Designing a minibinder against nicotinate-nucleotide adenylyltransferase

The target was nicotinate-nucleotide adenylyltransferase from Actinomycetota.

Target sequence: MRTAVYPGSFNPPTVAHLEISRAVKAHCHIDNIVWSVSQIALGKEGVTTPRFRDRLTVLEQVASDYEWLQVTVTNAQLLADIASGYDLLVMGADKWHQIHDPVFYDDDPVLRDEALSNLPQVAIAPREPFNAPADLVLPIPENLVSVSSTSARGGMTSMMLEPARRFDELSGAWTDPERYETWLTQEN

Starting binder: MTEEEIATDPEYAYVMRRLARIVREGRPLSARQLAFLRRVGEEHLDALGLDPDDLEALREELA

All structures and binding outcomes here were predicted by computer rather than measured.

1. The first candidate carried L48F in binder helix 4, where leucine had no consistent contact with the target. It was predicted to bind worse than the starting design. The complex could not be modelled reliably, so the reason remained unknown.

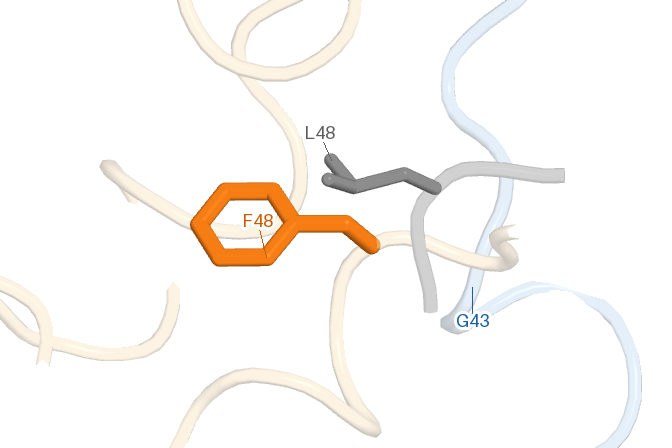
L48F and target Gly43, with the old side chain in gray, the new one in orange and the target in blue. The close-ups each come from a single predicted structure, whose polar contacts are dashed; the text follows the consensus of the predictions, so the two can differ.

2. A7T replaced a helix 1 alanine that grazed target Ile40 and Thr48. The mutation was computed to be unfavorable. No dependable pose emerged, although a branched side chain may have been too large for the space.

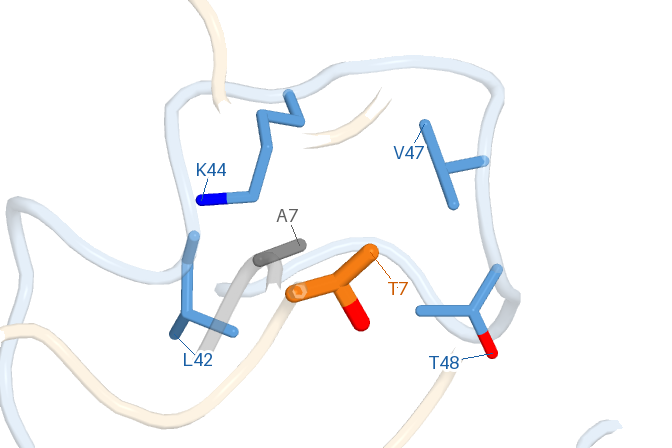
A7T with target Leu42, Lys44, Val47 and Thr48.

3. T8V changed the next helix 1 residue, a threonine resting against target Ser9. The modelled interaction got weaker, and the binder's placement was again uncertain. Valine resembles threonine in shape but lacks its hydroxyl, so polarity may have mattered here.

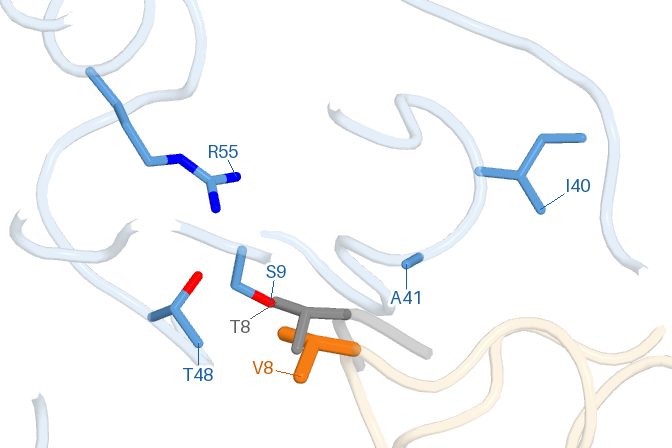
T8V with target Ser9, Ile40, Ala41 and Thr48.

4. E11Q neutralized a helix 2 glutamate that lay against target Leu78 and Phe104, formed a salt bridge with Lys95, and hydrogen-bonded to Gln98 and the Leu79 backbone. This candidate was predicted to bind better and became the working design. Gln11 retained only the packing against Phe104, so the contacts did not explain the gain. Possibly a neutral amide was less costly to bury beside hydrophobic residues than a carboxylate.

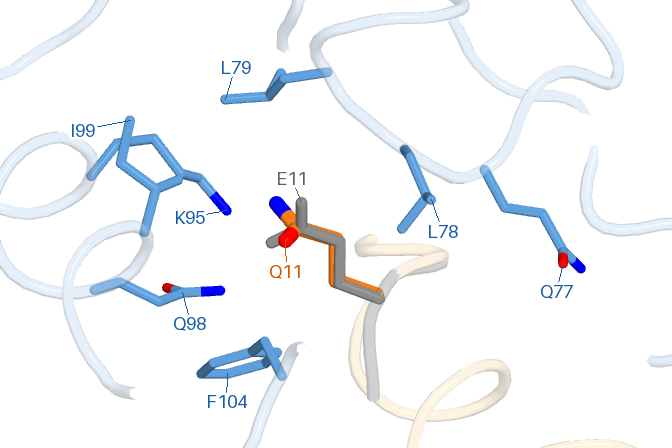
E11Q with target Leu78, Leu79, Lys95, Gln98 and Phe104.

5. Y14H exchanged a helix 2 tyrosine that leaned on target Gln77 and Leu78. Predicted binding was far worse than for the working design. Histidine kept Leu78 but lost Gln77, and binder Thr8 came away from target Ser9. The smaller, more polar ring probably covered this surface less well.

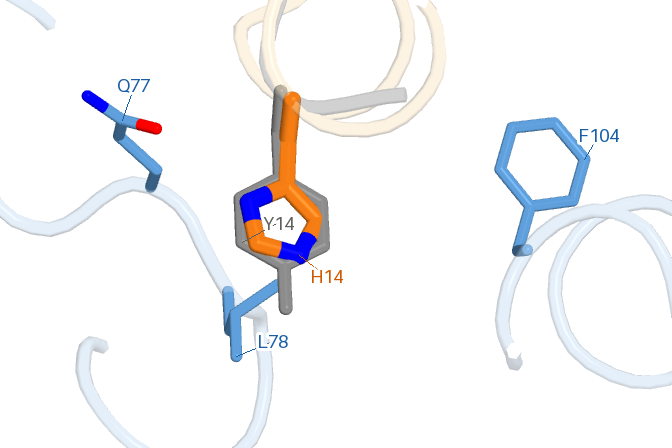
Y14H with target Gln77, Leu78 and Phe104.

6. S30T added a methyl group to a serine in the loop before helix 3, which hydrogen-bonded to target Asp107. The mutation was predicted to improve binding and was kept. Threonine preserved the bond and also packed against Asp107. Farther away, binder Ala7 and Thr8 gained backbone-to-backbone hydrogen bonds with target Leu42 and Ala41, respectively, and binder Pro10 met Ala41. A snugger fit in both regions probably contributed.

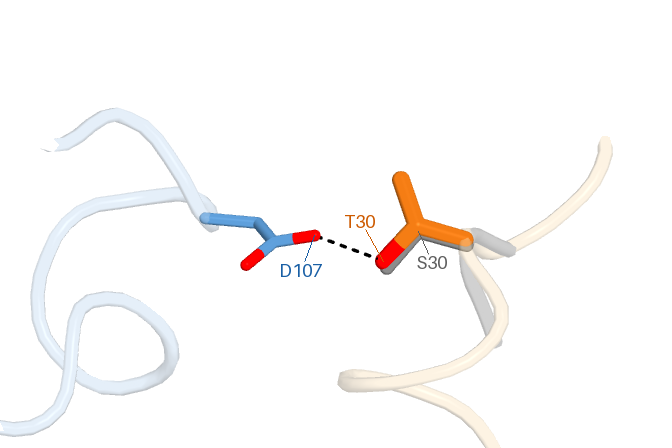
S30T with target Asp107.

7. Q33R put a positive charge in helix 3, where glutamine sat against target Asp107. The modelled interaction became much weaker. Arginine contacted target Asp106 and Asp107 and hydrogen-bonded to the Asp106 backbone, but the binder's recently gained contacts with Ala41 and Leu42 disappeared. Although its charge suited the acidic loop, the longer side chain may have shifted the binder.

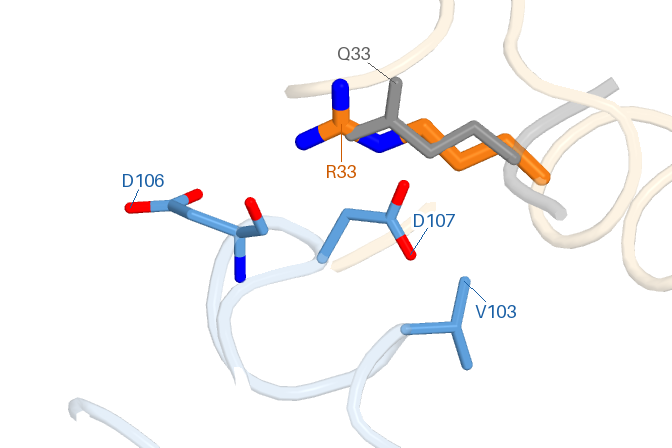
Q33R with target Val103, Asp106 and Asp107.

8. D46K reversed the charge of a helix 4 aspartate that only brushed target Lys44. The candidate was predicted to bind more tightly and became the working design. Lys46 formed a salt bridge with target Glu45, a plausible source of the gain. Binder Glu5 also paired with target Arg127, while binder Pro10 and Gln11 hydrogen-bonded to target Gln77 and the Leu79 backbone, respectively. Together these apparently outweighed lost contacts with target Ser9 and Ala41.

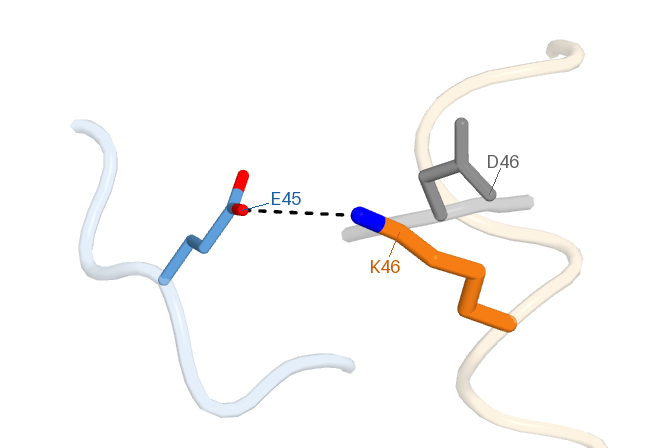
D46K with target Glu45, the old binder superimposed on the new pose.

9. A47V enlarged a helix 4 alanine nestled against target Leu42. This was computed to be highly unfavorable. The new valine touched the target's Val47 instead. Binder Thr8 regained target Ser9, but the salt bridge to target Arg127 and the hydrogen bonds to the Leu42 and Leu79 backbones were lost. The extra bulk likely disturbed how the binder sat.

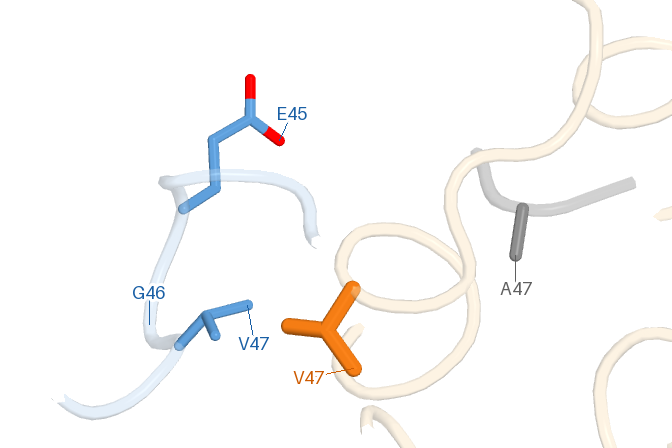
A47V with target Glu45, Gly46 and Val47, the old binder superimposed on the new pose.

10. E3R reversed a charge in helix 1, where glutamate now only skimmed target Val47. Predicted binding was essentially unchanged, and the mutation was not kept. Arginine made glancing contact with target Glu45 and Gly46, and binder Gln11 stopped packing against target Leu79. Position 3 seemed too peripheral for its charge to matter much.

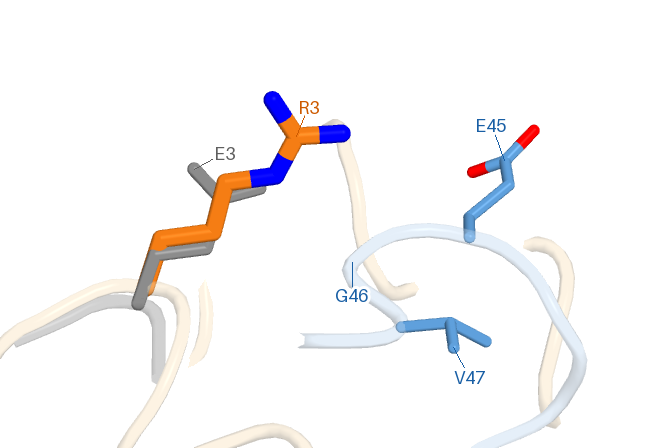
E3R with target Glu45, Gly46 and Val47.

11. T8E replaced the helix 1 threonine, by now in only light contact with target Ser9 and Ile40. The modelled interaction stayed about as strong, and threonine was retained. Glutamate hydrogen-bonded to target Ser9, Asn11 and Thr48 and packed against Ser9 and Asn11. The cost of stripping water from its charge may have cancelled the benefit of these bonds.

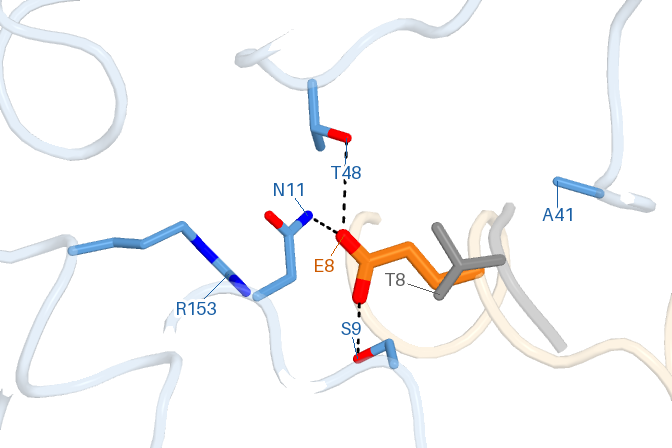
T8E with target Ser9, Asn11, Thr48 and Arg153.

12. Y14H was tried again, now with S30T and D46K present and the tyrosine still lying against target Gln77 and Leu78. The candidate was predicted to bind far more weakly. It gave no trustworthy pose, but the repeated result suggested that tyrosine's larger ring mattered in both backgrounds.

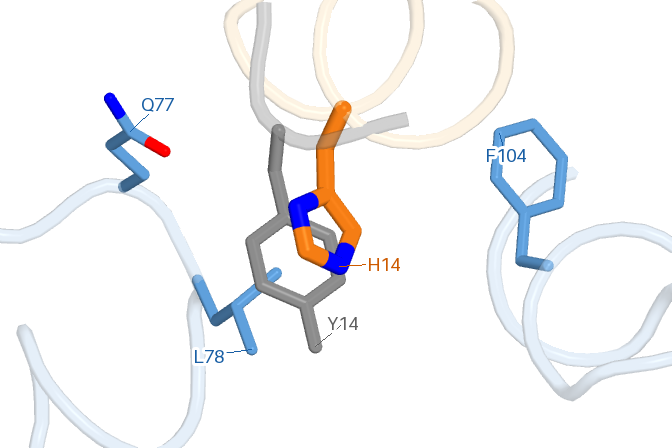
Y14H in the later background, with target Gln77, Leu78 and Phe104.

13. R17G removed a helix 2 side chain that scarcely reached target Gln77. The mutation was computed to be roughly neutral and was not carried forward. Glycine made no lasting target contact, which suggested that arginine's faint one had contributed little.

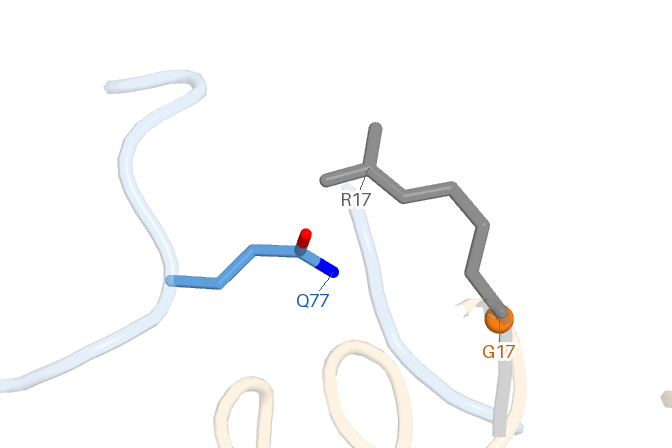
R17G with target Gln77.

14. A13L enlarged a helix 2 alanine that lightly touched target Ile40, Ala41, Leu42 and Gln77. It was predicted to impair binding. Leucine packed against Ile40, Ala41 and Leu42, so the contacts alone did not account for the decline. It may have crowded this target loop.

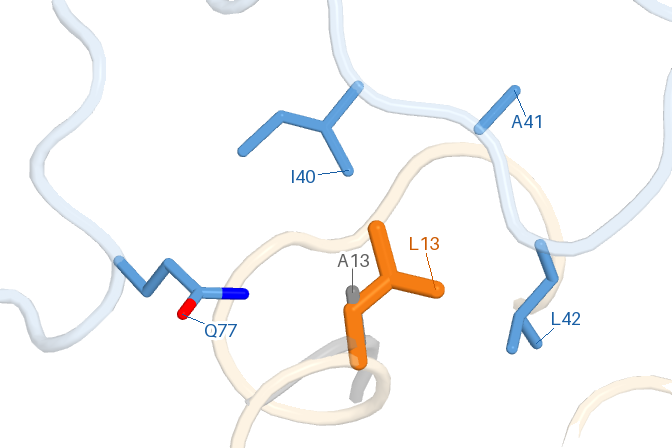
A13L with target Ile40, Ala41, Leu42 and Gln77.

15. R17Y substituted an aromatic ring for the helix 2 arginine at the edge of target Gln77. The candidate was predicted to bind worse. Tyrosine found no stable partner, binder Ala7 and Met16 lost their hold on target Leu42, and binder Gln11 lost its packing against target Leu79. Because glycine had been tolerated, the rigid ring was a likelier cause than the missing charge.

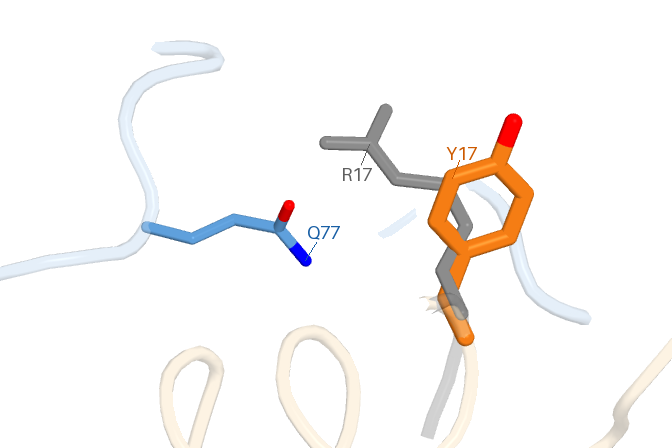
R17Y with target Gln77.

16. R32F replaced a helix 3 arginine that lay along target Pro102, Val103 and Asp107 and formed a salt bridge with Asp107. The modelled interaction weakened greatly. Phenylalanine still touched Pro102 and Asp107 but lost Val103 and the salt bridge. Elsewhere, hydrogen bonds to target Gln98 and Ala41 appeared, while links to Arg127 and Leu42 broke. The site probably needed arginine's combination of reach and positive charge.

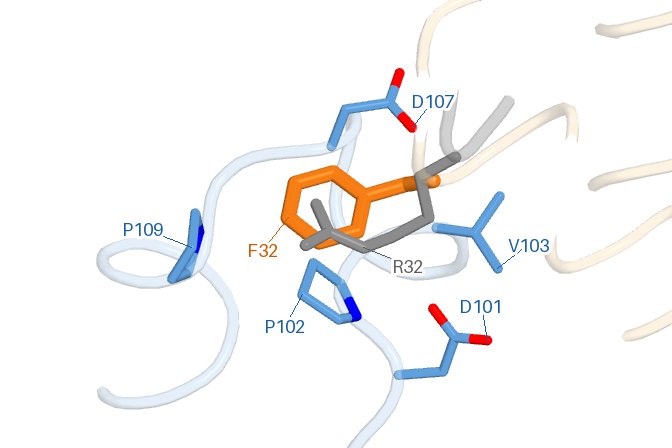
R32F with target Pro102, Val103 and Asp107.

17. D9Q altered the loop between helices 1 and 2, where aspartate formed a salt bridge with target Lys95 and a hydrogen bond with Gln98. The mutation was predicted to impair binding severely. Glutamine offered only a hydrogen bond to Lys95, and binder Glu5, Ala7 and Pro10 lost contacts with target Arg127, Leu42 and Ser38, respectively. The short, charged aspartate probably anchored this whole stretch.

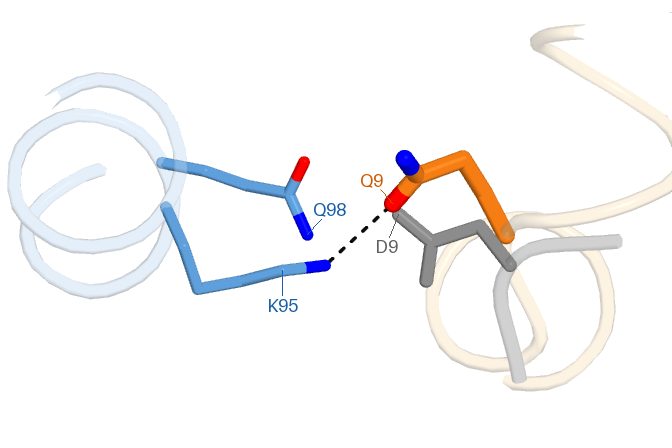
D9Q with target Lys95 and Gln98.

The best design overall was candidate 8, carrying E11Q/S30T/D46K. It was predicted to bind far better than the starting binder, and its interface was modelled with confidence.

Final binder: MTEEEIATDPQYAYVMRRLARIVREGRPLTARQLAFLRRVGEEHLKALGLDPDDLEALREELA

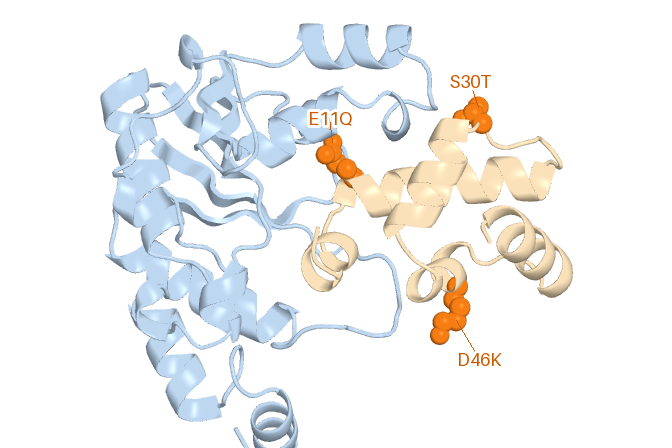
The final complex, with the target in pale blue, the binder in pale orange and the E11Q/S30T/D46K side chains as orange spheres.

For this target, the predictions favored charges matched to specific partners: acidic binder Asp9 against target Lys95, and basic binder Arg32 and Lys46 against target Asp107 and Glu45. At the target's hydrophobic Leu78, Leu79 and Phe104, they preferred a neutral amide to an acid at binder position 11, with a large aromatic tyrosine at 14 covering target Gln77 and Leu78. At binder position 30, they favored threonine, which offered target Asp107 both a hydroxyl and a packing surface.

The predictions also favored keeping small alanines at binder positions 7, 13 and 47, near the target's Leu42 loop, and a polar residue at 8. Position 3 tolerated charge reversal, and 17 tolerated glycine but not tyrosine. Changes to avoid included neutralizing binder Asp9 or Arg32, shrinking Tyr14, and placing arginine at 33 or phenylalanine at 48. Added local contacts did not ensure better predicted binding, particularly when the hydrogen bond to the target's Leu42 backbone was lost in exchange.